# Substitutions in an antibody Fv against a Gaiella occulta monooxygenase

Target, antibiotic biosynthesis monooxygenase from Gaiella occulta (possibly one domain of it): MQALEMARFRVAPERVTEMREKRKVALEALRGEFPGLVSEQLVRLDERTWMDLIVWDTRETADTAAERAPQIPEAAAYFGALDEVVAMEHGEVVHSG

Starting Fv: VH: EVQLVQSGAEVKKPGASVKVSCKASGYTFTNYDMYWVRQAPGQGLEWIGEIDPKKGKANFNEKFKSRATLTVDTSTSTAYLELSSLRSEDTAVYYCARSAETEYWGQGTLVTVSS VL: DIQMTQSPSSLSASVGDRVTITCKASQNIYWFLAWFQQKPGKAPKGLIRSVSTLQSGVPSRFSGSGSGTDFTLTISSLQPEDFATYYCQQSLELPLTFGQGTKVEIK

Predicted starting complex, target first:
């Protein structure tokens, strides 16, 4: 059963370019480390609030990725480009169109 | 250079209210949340709440929710913490800070509550 | 609420020593962990954000590691200016919570 990771975070407008560059590099590293990363979307909710939507092949893969990500240099660099996290949640994907 | 400059020390009686100000400079005030933290003498750090200065929306630690008010004045880039119904255990240094994991803190405001 | 527990509560060390402080969260906080330094009479100062990212101007002798519930702050070679109290803080969910602090004293 696929899992959806939902991370809502903030980044000041002047830091958005850095955040997006580091996110791109982080995702390349994560796909290499975790083949179970199915898809990703980055959503802007307002001028400084964003949401990462990541589909993982299983909840176990999602949990393992979250546990190991801080030791992956590219992922850590991306985390450091965020000003704050508003929420971090996981859900089960019960239907996809 | 980012600076957070707080109002001066206050001495209050139990049951009174206090309003601490935090004037921000060196960055776009509405781009970052303002956090409030306190530290009783010889004690650790306790989060009071946060405010989104653009939307004016605040979130509070439940411990303070009934007595604390967070406001901002975007025209002066100033955040305010008001704490009412003061008790002796509210004696503490009150800090403002920019964002949750920030390197930028105000200098602190000592509030003393005594009979 | 997420409880943060630091160990030790205090320690004595000599200049040049390697110092390790641990922080345990009562539940998984992923990488939403920061470290702060506070000297007597001063406001806290951010050291590390997101487990391992040094804040601006923080010397490279400071490092952070860990994930999930177990986190470590390390000072590789203690300097005279490092005598302070250190706090960990989780930023995953409200209310934000701090560890009780670890006081580092010179021997």
């Amino acid at each position: 059963m696929q899992a959806l990771e939902m991370a809502r975070f903030r980044v000041a407008p002047e830091r958005v370019t850095e955040m997006r560059e580091k996110r791109k590099v982080a995702l390349e590293a994560l796909r290499g480390e975790f083949p179970g990363l199915v898809s990703e979307q980055l959503v802007r909710l307002d001028e400084r609030t964003w949401m990462d939507l990541i589909v993982w092949d299983t909840r176990e893969t999602a949990d393992t990725a979250a546990e190991r990500a801080p030791q992956i240099p590219e992922a850590a660099a991306y985390f450091g480009a965020l000003d704050e996290v508003v929420a971090m949640e996981h859900g089960e994907v019960v239907h996809s169109g | 250079e980012v600076q957070l400059v707080q109002s001066g020390a206050e001495v209050k009686k139990p049951g009174a209210s206090v309003k601490v100000s935090c004037k921000a400079s060196g960055y776009t005030f509405t781009n970052y949340d303002m956090y409030w933290v306190r530290q009783a003498p010889g004690q650790g750090l306790e989060w009071i709440g946060e405010i989104d200065p653009k939307k004016g929306k605040a979130n509070f630690n439940e411990k303070f929710k009934s007595r604390a008010t967070l406001t901002v004045d975007t025209s002066t880039s100033t955040a305010y913490l008001e704490l009412s119904s003061l008790r002796s255990e509210d004696t503490a240094v009150y800090y403002c800070a920019r964002s949750a994991e920030t390197e930028y803190w105000g200098q602190g405001t000592l509030v003393t509550v005594s009979s | 609420d997420i409880q943060m527990t630091q160990s030790p509560s205090s320690l004595s060390a000599s200049v040049g020593d390697r110092v390790t402080i641990t922080c345990k969260a009562s539940q998984n906080i992923y990488w939403f962990l920061a470290w702060f330094q506070q000297k007597p009479g001063k406001a806290p100062k951010g050291l590390i954000r997101s487990v391992s990212t040094l804040q601006s101007g923080v010397p490279s002798r400071f490092s952070g590691s860990g994930s999930g519930t177990d986190f470590t702050l390390t000072i590789s070679s203690l300097q005279p200016e490092d005598f302070a109290t250190y706090y960990c803080q989780q930023s995953l969910e409200l209310p934000l919570t701090f560890g009780q602090g670890t006081k580092v004293e010179i021997k």

The site has a charged half and a mostly nonpolar half. The heavy chain faces the target's Arg10, Glu14, Glu47, Arg48, Asp83 and Glu84, while the light chain lays aromatic side chains over Ala66, Pro70, Phe79, Val85 and Met88.

Binder residues carry the prefix H: (heavy) or L: (light), target residues have none, and numbering is sequential along each chain. Each mutant is built on and compared with the parent, the best design so far. None of these binders was made or tested; all structures and binding effects are predictions.

## 1. H:D52Y and L:W31F

The predicted interface with H:D52Y and L:W31F is far worse than the parent's. In the parent, H:Asp52 forms a salt bridge with Arg48, and L:Trp31 rests against Ala66, Pro70, Phe79 and Met88. The mutant cannot be placed reliably, and either the lost charge or the smaller ring could be responsible.

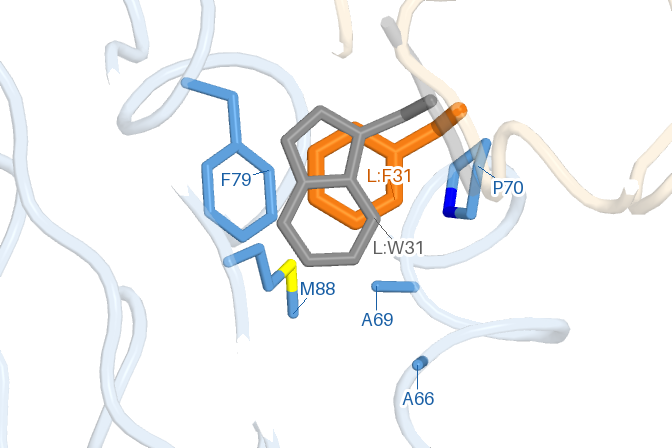
L:W31F beside Ala66, Pro70, Phe79 and Met88, with the old side chain gray, the new one orange and target residues blue. Throughout, dashed lines are the polar contacts of just the one model drawn; a bond that most other predictions lack is treated as absent in the text.

## 2. L:W31R

For L:W31R, the computed effect on binding is strongly unfavorable. No dependable pose emerges. This CDR-L1 position faces the nonpolar patch around Pro70 and Phe79, which probably offers little compensation for burying a charge.

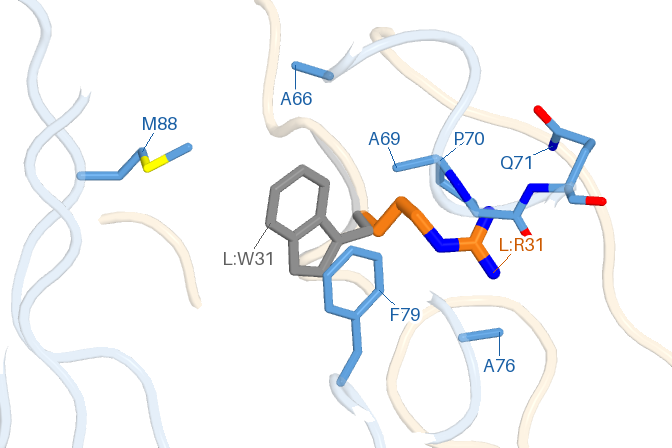
L:W31R laid onto the parent's pose, near Ala66, Pro70, Phe79 and Met88.

## 3. H:Y32G

According to the prediction, the H:Y32G mutant binds far worse than the parent. H:Tyr32 in CDR-H1 lies against Ala12 and Asp83 and hydrogen-bonds to Glu14. The mutant's placement is uncertain, but removing the whole side chain may leave a gap and loosen the loop.

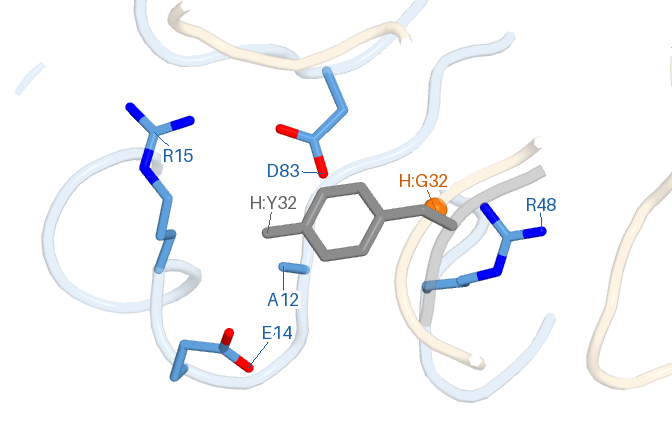
H:Y32G with Ala12, Glu14, Arg48 and Asp83.

## 4. H:D33Y and L:W31I

Introducing H:D33Y and L:W31I sharply lowers predicted affinity. Tyrosine cannot replace the salt bridges from H:Asp33 to Arg10 and Arg48, and isoleucine offers the nonpolar patch less surface than tryptophan. The mutant has no trustworthy pose, and the two effects cannot be separated.

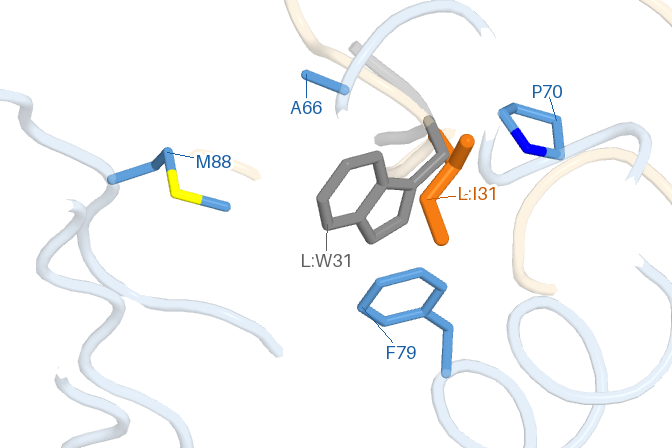
L:W31I with Ala66, Pro70, Phe79 and Met88.

## 5. H:E101S and L:S91N

The H:E101S and L:S91N pair boosts predicted affinity, and this mutant becomes the parent. H:Glu101 in CDR-H3 has no stable target contact, whereas serine grazes Asp83. Position L:91 only brushes Val85 before and after. Elsewhere, L:Arg49 gains a hydrogen bond to the Gly80 backbone. Removing a negative charge near Asp83 may help, though neither substitution is tested alone.

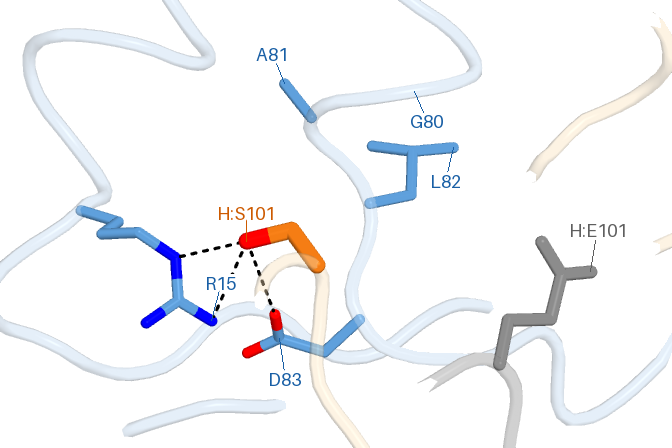
H:E101S with Arg15, Gly80, Ala81 and Asp83, the old binder laid onto the new pose.

## 6. L:R49H

Compared with the parent, L:R49H is predicted to reduce affinity. The framework residue L:Arg49 hydrogen-bonds to the backbone of Gly80, Leu82 and Asp83. Histidine, probably too short to do the same, merely skims Phe79 and Gly80. L:Thr53 and L:Ser67 also lose hydrogen bonds, and new ones from H:Ser101 and L:Tyr30 apparently do not compensate.

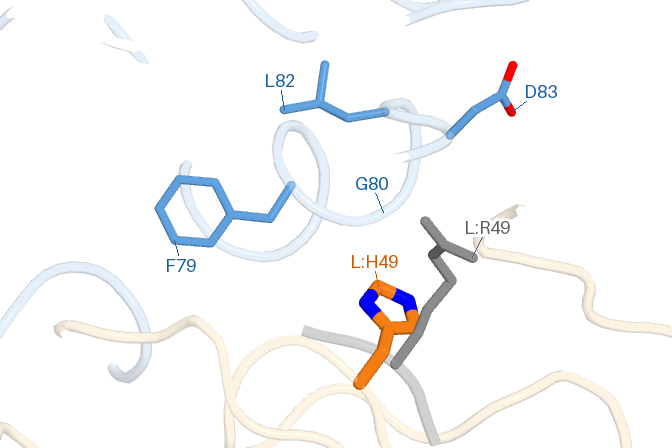
L:R49H with Phe79, Gly80, Leu82 and Asp83.

## 7. H:Y32D and L:R49K

With H:Y32D and L:R49K, the modelled interface is likely worse than the parent's. H:Asp32 gives up the tyrosine's contacts and puts a negative charge near Asp83. L:Lys49 keeps the bonds to the Gly80 and Leu82 backbone but misses Asp83. Both repulsion and reduced hydrogen bonding may contribute.

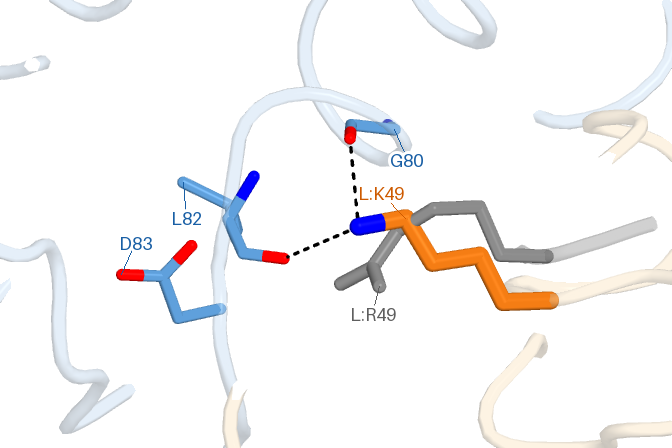
L:R49K with Gly80, Leu82 and Asp83.

## 8. H:A100S

The predicted effect of H:A100S on binding is favorable, and it is carried forward. Alanine and serine both make only glancing contact with Asp83, while L:Tyr30 gains a hydrogen bond to His90. A small polar residue may suit these acidic surroundings, but the local contacts do not explain the gain.

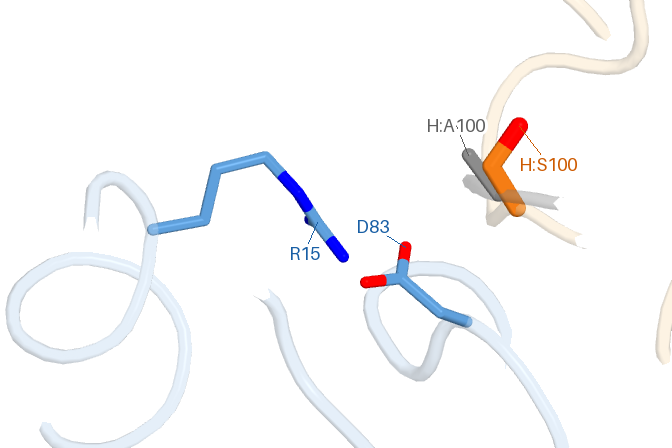
H:A100S with Arg15 and Asp83.

## 9. H:E50R and L:S50G

The mutant with H:E50R and L:S50G is predicted to bind worse than the parent. At H:50, a glutamate near Glu84 becomes an arginine near Arg10, trading one like-charge pairing for another. Glycine at L:50 loses the serine's packing and hydrogen bond with Phe79. H:Ser99 and H:Ser101 lose contacts too, so the cause may be shared.

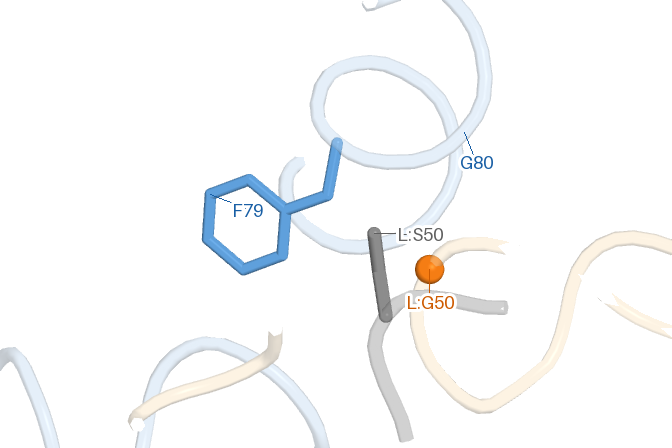
L:S50G with Phe79 and Gly80.

## 10. H:S101A and L:Y30G

Introducing H:S101A and L:Y30G greatly lowers expected affinity. In the current parent, H:Ser101 hydrogen-bonds to Arg15. Alanine loses that bond but keeps the contact with Ala81 and a bond from its own backbone to Asp83. Glycine at L:30 abandons Met88 and His90, and H:Ser99 loses its bond to Glu84. Either substitution could account for the drop.

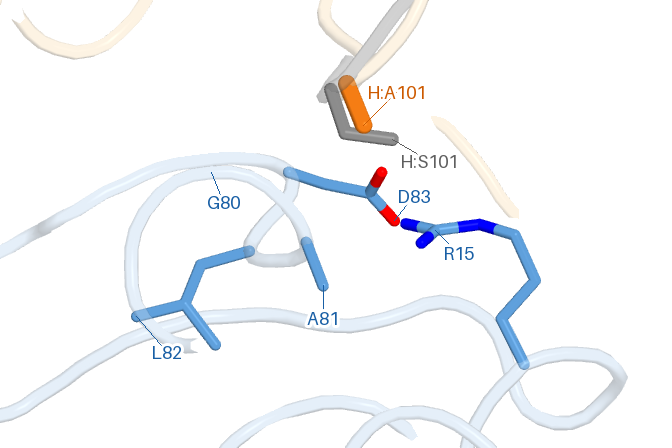
H:S101A with Arg15, Ala81 and Asp83.

## 11. H:K55N and H:S99R

Together, H:K55N and H:S99R boost computed affinity, and both pass into the parent. H:Arg99 replaces the serine's hydrogen bond to Glu84 with a salt bridge and close packing. H:Asn55 gives up the lysine's salt bridge to Asp46. Elsewhere, H:Asp52 gains a bridge to Arg10, and L:Tyr30 loses its bond to His90.

Glu84 lies near the acidic H:Asp33 and H:Glu50, so a positive partner plausibly eases that repulsion, although no mutant isolates the arginine.

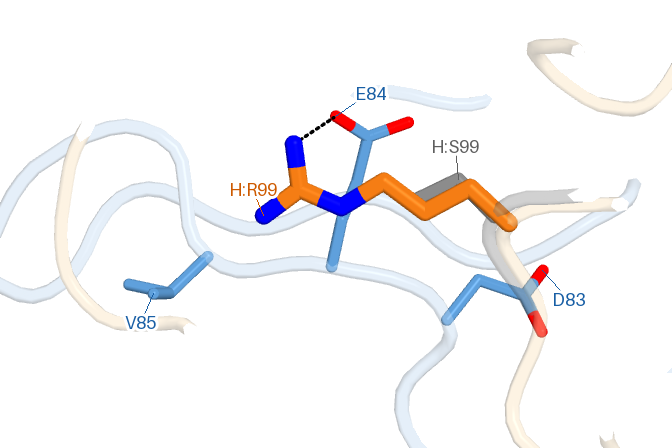
H:S99R with Asp83, Glu84 and Val85.

## 12. H:T30S

The predicted interface with H:T30S is about equal to the parent's, so threonine stays. Both residues only brush Arg48, which suggests that the methyl group matters little at this edge of the site.

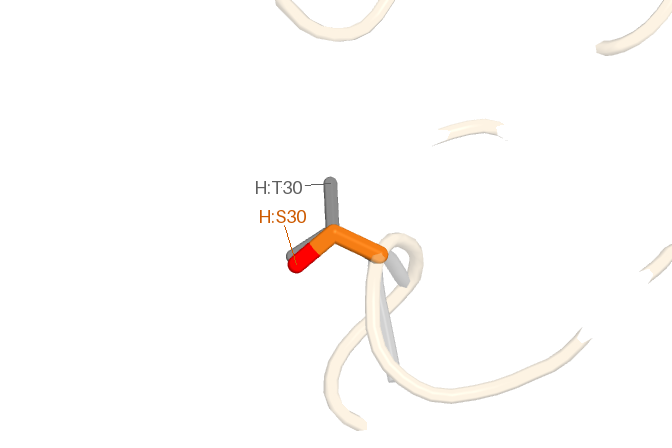
H:T30S, with no target residue close enough to be drawn.

## 13. H:Y32I and L:W31L

For H:Y32I with L:W31L, the computed effect is roughly neutral, and the parent is unchanged. H:Ile32 loses the Glu14 bond and only grazes Ala12 and Arg48. L:Leu31 holds Pro70 and Phe79 but releases Ala66 and Met88.

New contacts may offset these losses: L:Phe32 meets Phe79, H:Ser100 bonds to Asp83, and the H:Asn31 backbone bonds to Arg48. At least in this combination, neither aromatic ring appears essential.

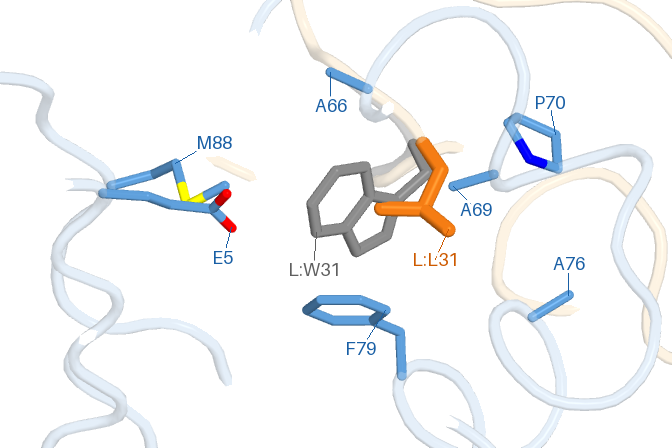
L:W31L with Ala66, Pro70, Phe79 and Met88.

## 14. H:D33E and L:Y30Q

Relative to the parent, H:D33E with L:Y30Q is predicted to reduce affinity. H:Glu33 keeps the salt bridges to Arg10 and Arg48, but H:Asp52 loses its own to Arg10. L:Gln30 only skims Ala66 and Met88, where tyrosine sits against Met88 and His90. The longer acid may disturb the charge network, or the lost packing may be the cost.

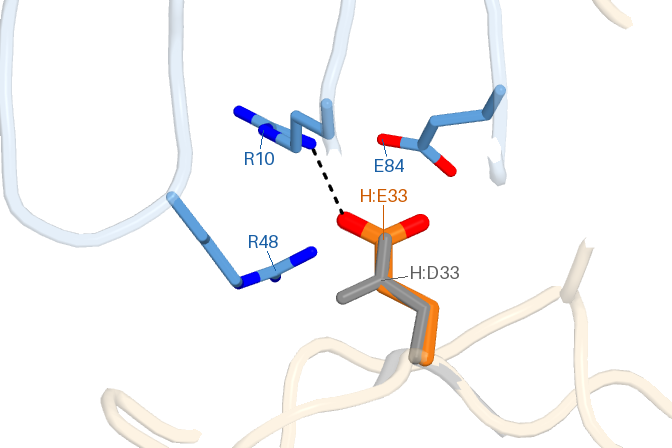
H:D33E with Arg10, Arg48 and Glu84.

## 15. H:N31E and L:L92D

According to the prediction, the mutant with H:N31E and L:L92D binds far worse than the parent. H:Asn31 touches Pro13 and hydrogen-bonds to Glu14, while L:Leu92 lightly contacts Val85 and Met88. The mutant cannot be positioned with confidence, but glutamate might repel Glu14, and aspartate would bring a charge to a nonpolar surface.

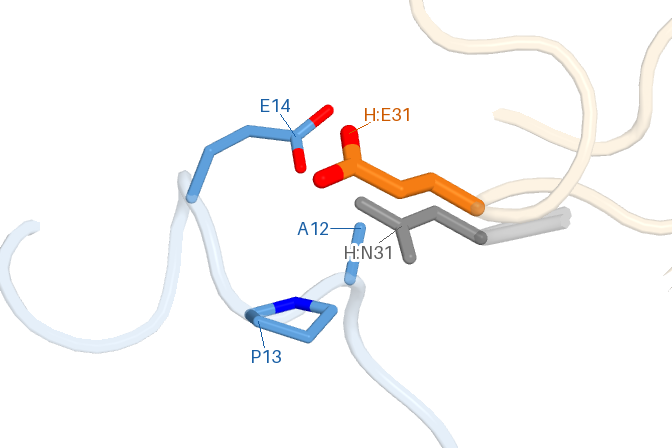
H:N31E laid onto the parent's pose, near Ala12, Pro13 and Glu14.

## 16. H:S100L

Introducing H:S100L steeply lowers predicted affinity. Leucine presses against Asp83 and Glu84, where serine hardly reaches Asp83. Although hydrogen bonds appear elsewhere, H:Ser101 leaves Ala81 and L:Arg49 loses the Asp83 backbone. A bulky nonpolar group probably shields the acids from water and crowds its neighbors, so added contact need not help.

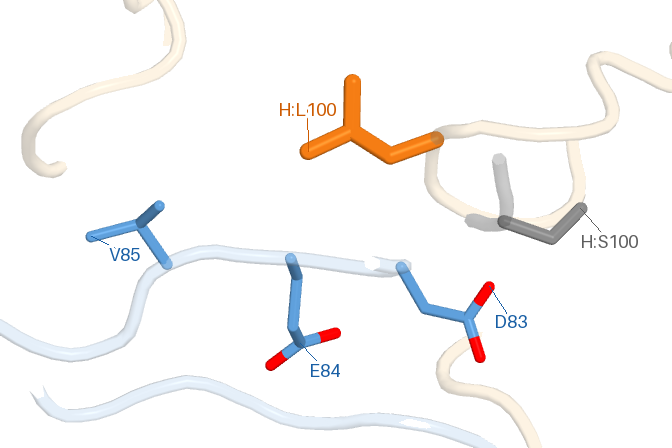
H:S100L with Asp83, Glu84 and Val85.

## 17. L:R49L and L:L92P

The L:R49L and L:L92P pair compromises predicted affinity. The L:Leu49 side chain cannot hydrogen-bond to the Leu82 and Asp83 backbone and only grazes Gly80. L:Pro92 stays peripheral, near Val85 and Val86. The result fits the loss seen with L:R49H, although proline could also reshape CDR-L3.

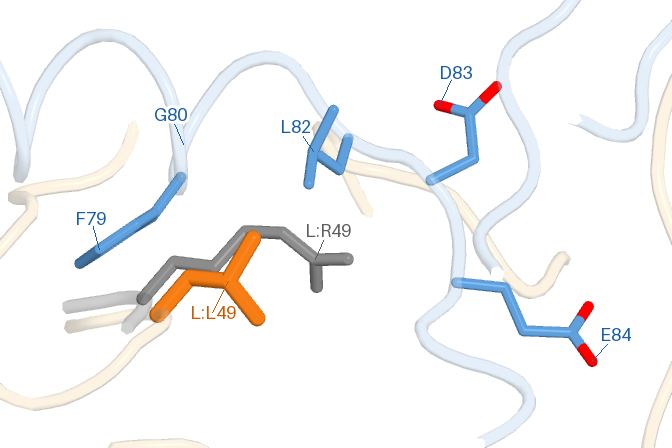
L:R49L with Gly80, Leu82 and Asp83.

## The final design and what the target wants

The best design overall is mutant 11, carrying H:K55N, H:S99R, H:A100S, H:E101S and L:S91N. It is predicted to bind far better than the starting Fv, with a confidently modelled interface.

Final Fv: VH: EVQLVQSGAEVKKPGASVKVSCKASGYTFTNYDMYWVRQAPGQGLEWIGEIDPKNGKANFNEKFKSRATLTVDTSTSTAYLELSSLRSEDTAVYYCARRSSTEYWGQGTLVTVSS VL: DIQMTQSPSSLSASVGDRVTITCKASQNIYWFLAWFQQKPGKAPKGLIRSVSTLQSGVPSRFSGSGSGTDFTLTISSLQPEDFATYYCQQNLELPLTFGQGTKVEIK

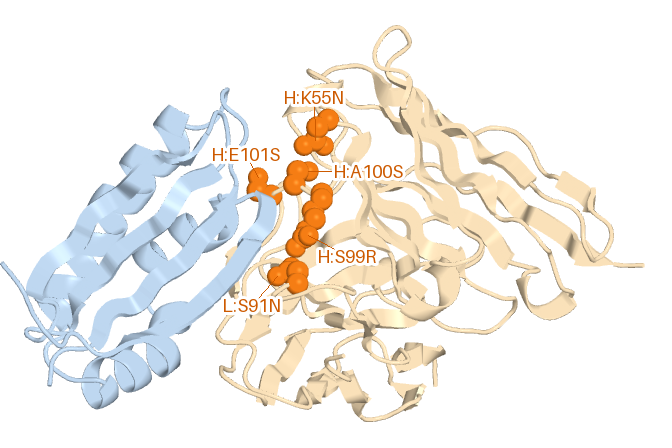
The final complex, with the target pale blue, the binder pale orange and side chains that differ from the start as orange spheres.

On the charged half, the predictions favor complementary partners: aspartates at H:33 and H:52 for Arg10 and Arg48, arginine at H:99 for Glu84, and a neutral hydrogen-bond donor at H:31 for Glu14. They also favor small polar residues at H:100 and H:101, beside Asp83. Of these, only H:100 is tested alone, so the rest are inferred from paired substitutions.

In the light chain, the predictions favor arginine at L:49 to hold the target backbone around Leu82 and Asp83, as every mutant replacing it fares worse. Paired substitutions also point to serine at L:50 for Phe79 and tyrosine at L:30 over Met88 and His90. L:31, facing Pro70 and Phe79, seems to need hydrophobic bulk, as does H:32, with leucine and isoleucine respectively tolerated as a pair.

The predictions disfavor arginine at L:31, leucine at H:100 and glycine at H:32. With less certainty, they also argue against glycine at other packing positions and against new acids beside Glu14, Asp83 or the nonpolar patch.